# An antibody Fv against a PepSY domain-containing protein

An arginine projects from a helix of the target, a PepSY domain-containing protein from Betaproteobacteria, placing a positive charge beside small hydrophobic side chains. Every structure described here, and every gain, loss or neutral effect, is a computational estimate rather than a measurement.

Target sequence: MNVFAKLLCATLLVASNLAWANLTRDDAAAVAQRASGGRVLSVEKSESSSQPVWRVKVVTAAGEVRVIQVDVATGQVR

Starting Fv: VH: QVQLQESGPGLVKPSQTLSLTCSFSGFSFSSRLYRVGWIRQPSGKGLEWLAHINSRGGTYYNPSLKSRLTISKDTSKNQVSLKITSVTAADTAVYFCARIYIGFNEFDSWGQGTLVTVSS VL: DIQMTQSTSSLSASVGDRVTITCRASQSISDYLNWYQQKPGKAVKLLIYWASLLGSGVPSRFSGSGSGTDYTLTISSLQQEDFATYFCQQGYSSTLTFGQGTKLEIK

The predicted pose of the binder on its target:
């Protein structure tokens, strides 16, 4: 396998891994905004090793502050 | 403004492969927030989820049908396609394309559906 | 798979009635419960998501409630346009499943 073929294989492997990339901070903010109907105040990532989440603080139209947890891998709200 | 439209053969013979195409507009499929999927409904019966695909090409299949299903996308055309192999009369149904939002896996926008009849 | 059961397949009611439609999951789904309305010849509409949140443009006479395995769709004052089939769907699992539907008919 020549150097060009090795680079091509590495490129395909990286592209394949990107199909499973975690949700970004901005993705989590969008999910939480839809779930709450509110405005996003902050986004912080949980350091839990078993089930990492984005912790999104939102303020509702009524002025309540709520925390919405968004799964880092799936984007599901907990 | 979100629109999804199904395209299919109308009539398919038993044992053939059923191919469906969903063309959509009003949203970008490059967003990780949306998935596009297929649901079917036999006449007088309930809704059955078949498959969906995310913006990065990850696929999800109904386990009872997985061996016969292939979902794919063409991002440049805003299209998602479904193939069902080895069809029988049990595959006769209205086929819907729908957009899924990842938060709660809700189907938040649906096409009108296309009837596919499997008959000799 | 998570089985979704709508125990009533058909329900008769009059305009102005308060109507409830129930849905049960075979295991807890943590409020990942969505409701849909289907009319003949029309696209299916999302009514309720996350057990209780109204979909876009959905009238306030629709509400959702429940938790765990037991969920309810309520129409507080039935209108002529509400005669349709209603489906619940769980979004908790990667394998998405629907209830069999409840048809709401004019009495």

Numbering runs sequentially along each chain and follows no antibody scheme. Binder residues carry VH or VL, and all others belong to the target. At the start, CDR-H3 contacts that arginine, Arg34, along with its helical neighbours and the strand residue Val77. Each mutant is built on, and compared with, the working design, meaning the best so far.

## The strand edge and the outer VH contacts

With VH Gly103 to Met and VL Tyr92 to Gly, the binder is predicted to bind less tightly. The original backbones hydrogen-bond to Val77 and Gln76, respectively. The mutant cannot be placed reliably on the target, so its contacts are unknown, and neither change can be blamed alone.

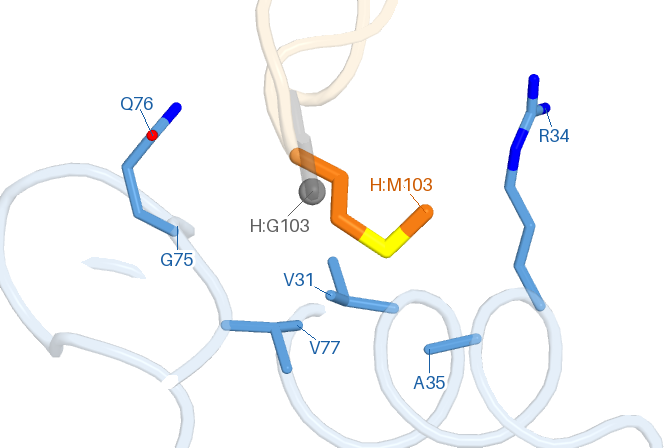
VH Gly103 to Met is shown with Val31, Gln76 and Val77, the old side chain in gray, the new in orange and target residues in blue. Here and below, any dashes link polar atoms that lie close in one sampled model; only those that persist from model to model count as bonds in the text.

Modelling places VH Arg32 to Lys about level with the working design. The arginine forms a salt bridge with Asp27 and a hydrogen bond to the Asn22 backbone. Lysine keeps the charge, but its pose is too uncertain to show whether these contacts survive.

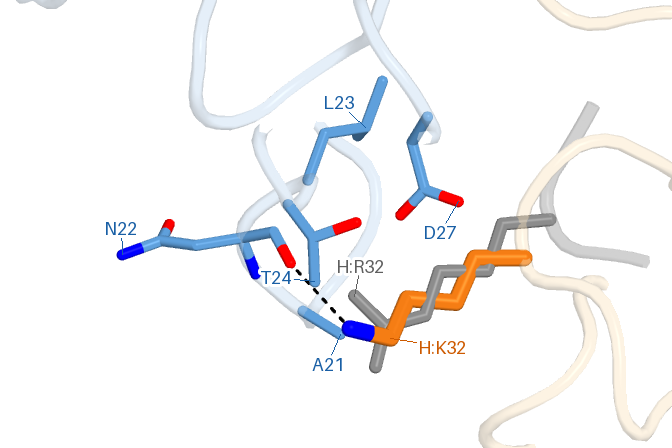
VH Arg32 to Lys is shown with Asn22 and Asp27.

For VH Phe104 to Trp with VL Gly91 to Leu, the predicted outcome is essentially unchanged affinity. Tryptophan keeps the phenylalanine's contact with Val77 but not with Ala35, which VL Trp50 and VL Leu53 also leave. The new leucine only grazes Gln76, where the glycine backbone makes a hydrogen bond. These losses do not explain the neutral result.

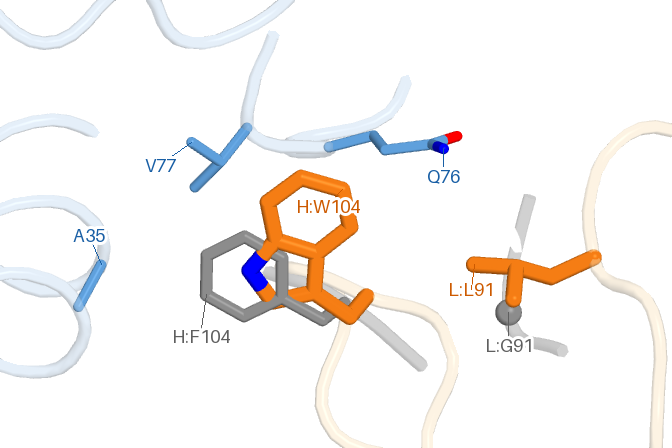
VH Phe104 to Trp and VL Gly91 to Leu are shown with Ala35, Gln76 and Val77.

The computed effect of VH Arg56 to Glu with VH Gly103 to Met is a decrease in binding. The original residues hydrogen-bond to the backbones of Leu18 and Val77, and the mutant yields no dependable structure. VH Met103 is shared with the earlier loss, which casts suspicion on it without isolating it.

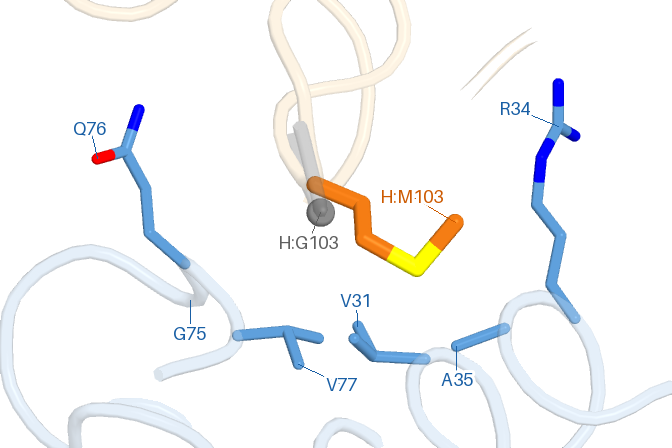
VH Gly103 to Met is shown with Val31, Gly75 and Val77.

With VH Arg56 to Phe, the binder is expected to bind about as tightly. The ring rests against Leu18 and Ala19, and this packing may offset the lost hydrogen bond to Leu18. The starting Fv remains the working design.

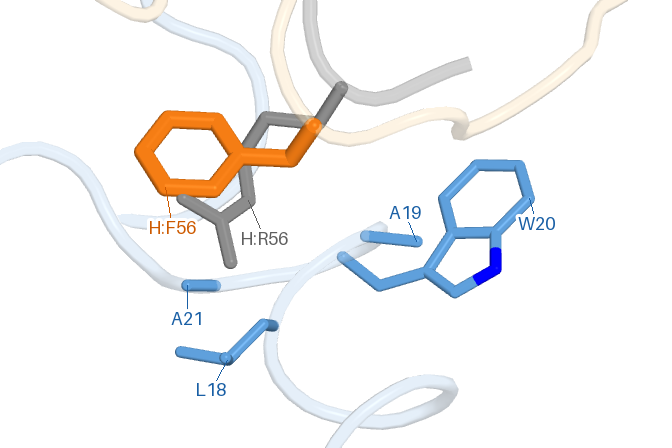
VH Arg56 to Phe is shown with Leu18 and Ala19.

## CDR-H3 against the helix

Modelling places VH Tyr101 to Phe with VH Glu106 to Asp above the working design, and both are carried forward. Phenylalanine still lies against Val31 and Arg34 but lacks the hydroxyl for a hydrogen bond to the Ala30 backbone. The shorter acid keeps the salt bridge to Arg34. That arginine gains contact with VH Phe104 and is no longer close to the positive VH Arg99, while VH Gly103 loses its bond to Val77. Better surroundings for Arg34 may underlie the gain, though neither change can be credited alone.

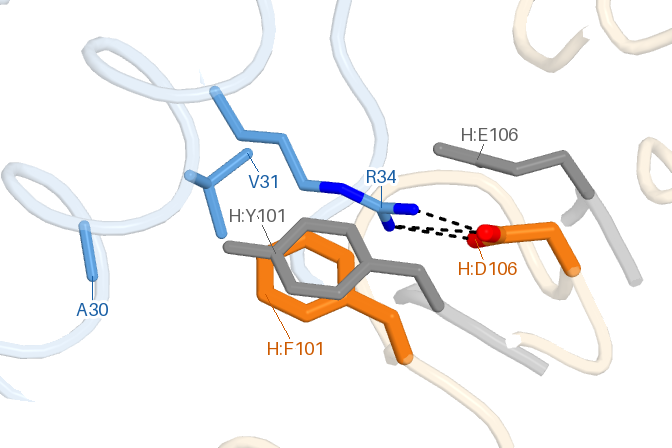
VH Tyr101 to Phe and VH Glu106 to Asp are shown with Ala30, Val31 and Arg34.

For VH Phe101 to Tyr with VH Phe104 to Leu, the predicted outcome is a loss of affinity. The hydrogen bonds to Ala30 and Val77 return, but leucine touches only Val77, whereas the ring it replaces also reaches Arg34 and Ala35. Restoring hydrogen bonds is evidently not enough, and the pair is dropped.

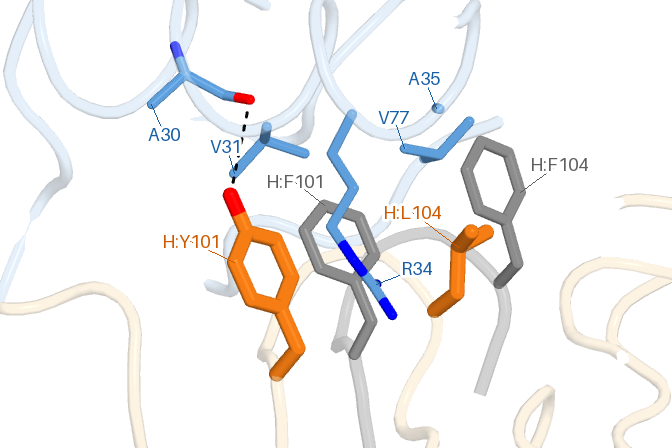
VH Phe101 to Tyr and VH Phe104 to Leu are shown with Ala30, Arg34 and Val77.

## The Trp20 loop and the helix face

The computed effect of VH Gly57 to Phe on binding is neutral. Glycine only brushes Ala19, and the ring finds no lasting partner, while VH Arg56 shifts from Ala19 to Trp20. The change is not kept.

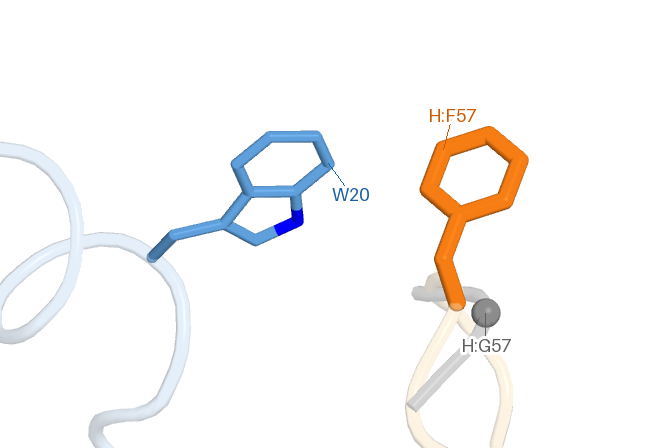
VH Gly57 to Phe is shown with Trp20.

With VH Leu33 to Phe, the binder is predicted to hold the target about as tightly. Packing moves from Asp27 and Ala30 to Ala30, Val31 and Arg34. VH Tyr34 gains a hydrogen bond to Arg34, but the like charge of VH Arg99 draws close again. These effects may cancel, and leucine stays.

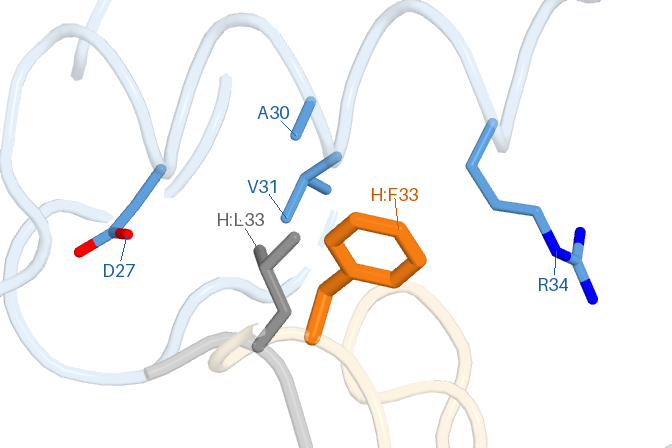
VH Leu33 to Phe is shown with Asp27, Ala30, Val31 and Arg34.

Modelling places VH Phe104 to Leu, on its own, above the working design, and it is adopted. Leucine sits against Ala35 and Val77 and gives up Arg34, which gains a salt bridge to VH Asp108. VH Phe101 reaches Ala35, and VH Gly103 regains its bond to Val77, so the smaller side chain may let its neighbours settle. This mutant differs from the earlier VH Leu104 mutant only at VH 101, showing that the predictions prefer Phe to Tyr in this setting.

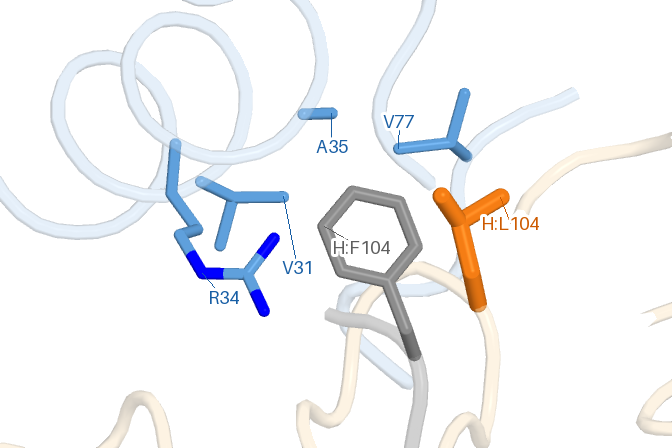
VH Phe104 to Leu is shown with Arg34, Ala35 and Val77.

For VH Arg32 to Tyr with VH Leu33 to Met, the prediction is lower affinity. Tyrosine lies against Trp20 and Ala21 but cannot replace the salt bridge to Asp27. Methionine touches Asp27 instead of Ala30 and Val31, and CDR-H3 loses contacts with Val77. Either change could be responsible, and neither is kept.

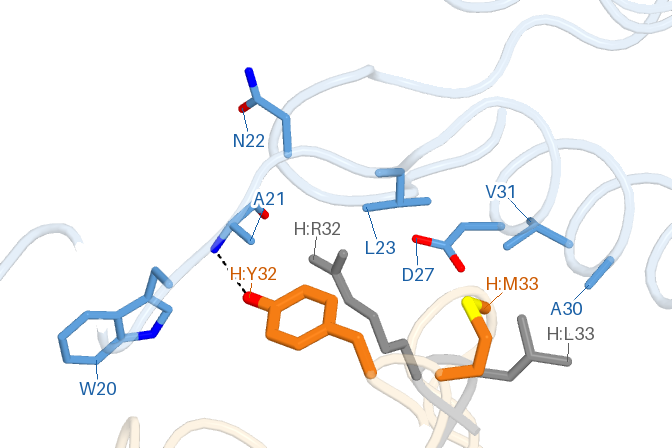
VH Arg32 to Tyr and VH Leu33 to Met are shown with Trp20, Ala21, Asp27 and Ala30.

## VL beside Arg34 and Ala35

The computed effect of VL Tyr49 to Glu is an increase in binding. This framework tyrosine scarcely reaches Arg34 and Ala35, whereas glutamate forms a salt bridge with Arg34. Turning a marginal contact into a charge pair probably accounts for the gain, and the change is carried forward.

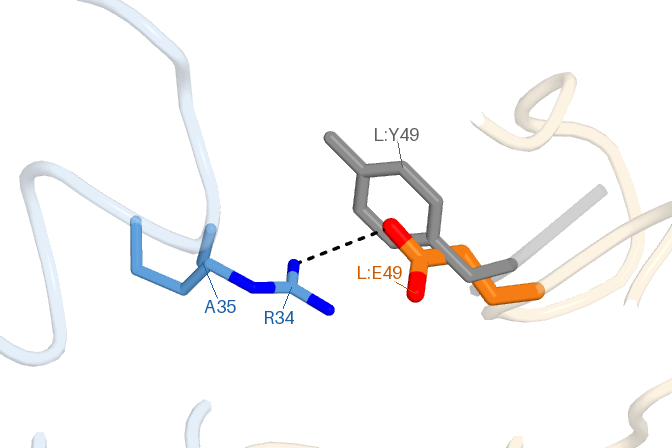
VL Tyr49 to Glu is shown with Arg34 and Ala35.

With VL Leu53 to Gln, the binder is predicted to bind more tightly. Leucine makes only glancing contact with Ala35, while the glutamine amide hydrogen-bonds to its backbone. Even a nonpolar target residue can thus offer a polar partner. Glutamine joins the working design.

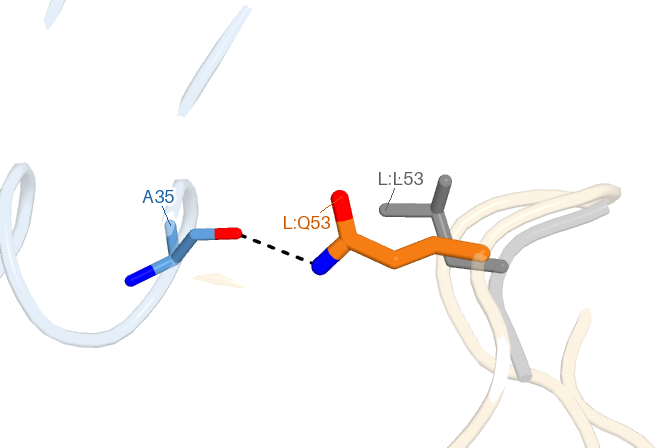
VL Leu53 to Gln is shown with Ala35.

## The VH loops across the site

Modelling puts VH Arg56 to Lys roughly level with the working design, which is retained. Both long, positive side chains lean on Ala19, consistent with a tolerant position.

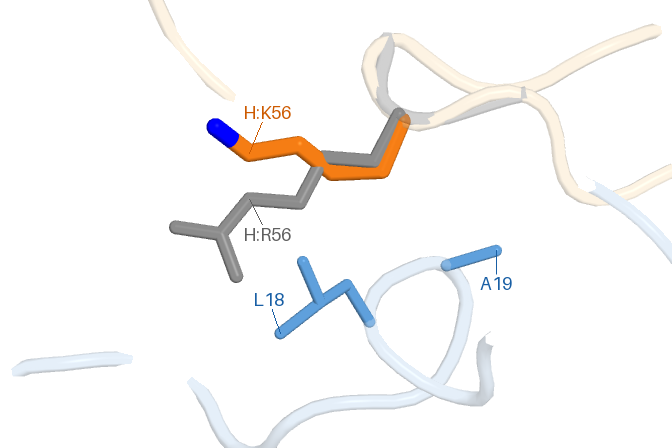
VH Arg56 to Lys is shown with Leu18 and Ala19, the old binder laid onto the new pose.

For VH Gly103 to Ala, the predicted outcome is a large loss of affinity. The added methyl meets Val31, the backbone bond to Val77 disappears, and CDR-H1 contacts rearrange. An earlier mutant improves without that bond, so lack of room for a side chain is the likelier cause, which also fits both VH Met103 mutants. Glycine stays.

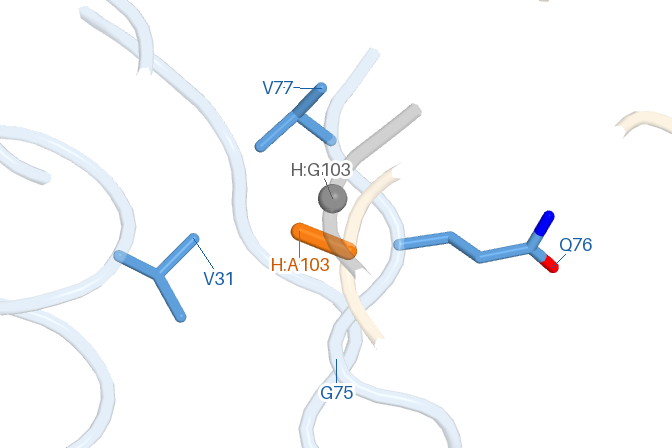
VH Gly103 to Ala is shown with Val31, Gly75, Gln76 and Val77.

The computed effect of VH Leu33 to Phe, now made in the updated working design, is a large decrease in binding. The ring keeps Ala30 and Val31 and adds Asp27, but VH Asn54 loses its bond to the Ala19 backbone and VH Tyr60 leaves Trp20. The same change is neutral earlier, so its cost seems to depend on the surrounding residues, although the contacts do not fully explain its size. It is discarded.

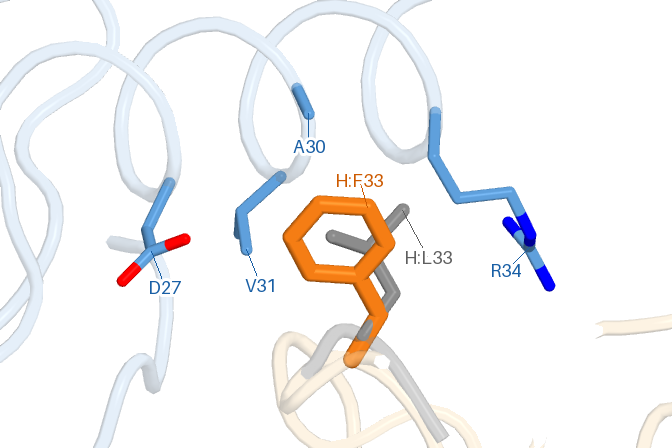
VH Leu33 to Phe is shown with Asp27, Ala30 and Val31.

With VH Arg32 to His, the binder is expected to bind about as tightly. Histidine retains only the contact with Leu23, giving up the Asp27 salt bridge and the backbone bonds to Ala21 and Asn22. VH Arg56 takes over at Asp27 and Ala21, which may compensate. The working design is unchanged.

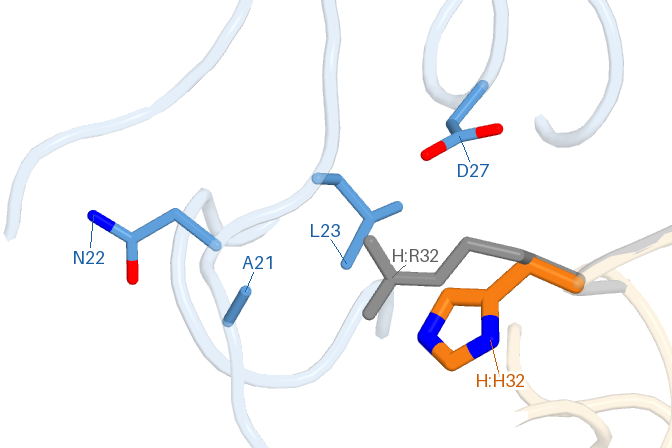
VH Arg32 to His is shown with Ala21, Asn22, Leu23 and Asp27.

## The whole interface

The best design carries VH Tyr101 to Phe, VH Phe104 to Leu, VH Glu106 to Asp, VL Tyr49 to Glu and VL Leu53 to Gln. It is predicted to bind far better than the starting Fv, and its interface is modelled with confidence.

Final Fv: VH: QVQLQESGPGLVKPSQTLSLTCSFSGFSFSSRLYRVGWIRQPSGKGLEWLAHINSRGGTYYNPSLKSRLTISKDTSKNQVSLKITSVTAADTAVYFCARIFIGLNDFDSWGQGTLVTVSS VL: DIQMTQSTSSLSASVGDRVTITCRASQSISDYLNWYQQKPGKAVKLLIEWASQLGSGVPSRFSGSGSGTDYTLTISSLQQEDFATYFCQQGYSSTLTFGQGTKLEIK

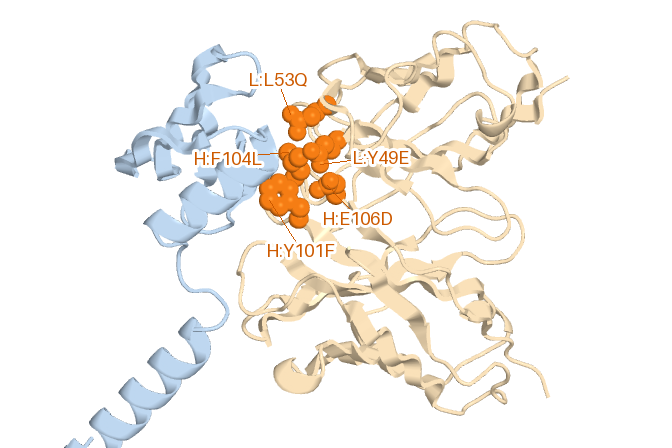
The final complex is shown with the target in pale blue, the binder in pale orange and side chains that differ from the start as orange spheres.

The predictions favor a binder that surrounds Arg34 with acids, here VH Asp106, VH Asp108 and VL Glu49. They favor nonpolar cover for Val31, Ala35 and Val77, with Phe at VH 101 paired with Leu at VH 104, and an amide at VL 53 to reach the Ala35 backbone. At VH 103 they favor glycine, whose backbone pairs with Val77. A positive partner for Asp27 appears useful, whether it comes from VH 32 or VH 56, and VH 56 otherwise tolerates Lys or Phe.

The predictions argue against a side chain at VH 103, Tyr at VH 101 alongside VH Leu104, and Phe in place of VH Leu33 in the final interface. Extra aromatic bulk at VH 57 brings no expected benefit.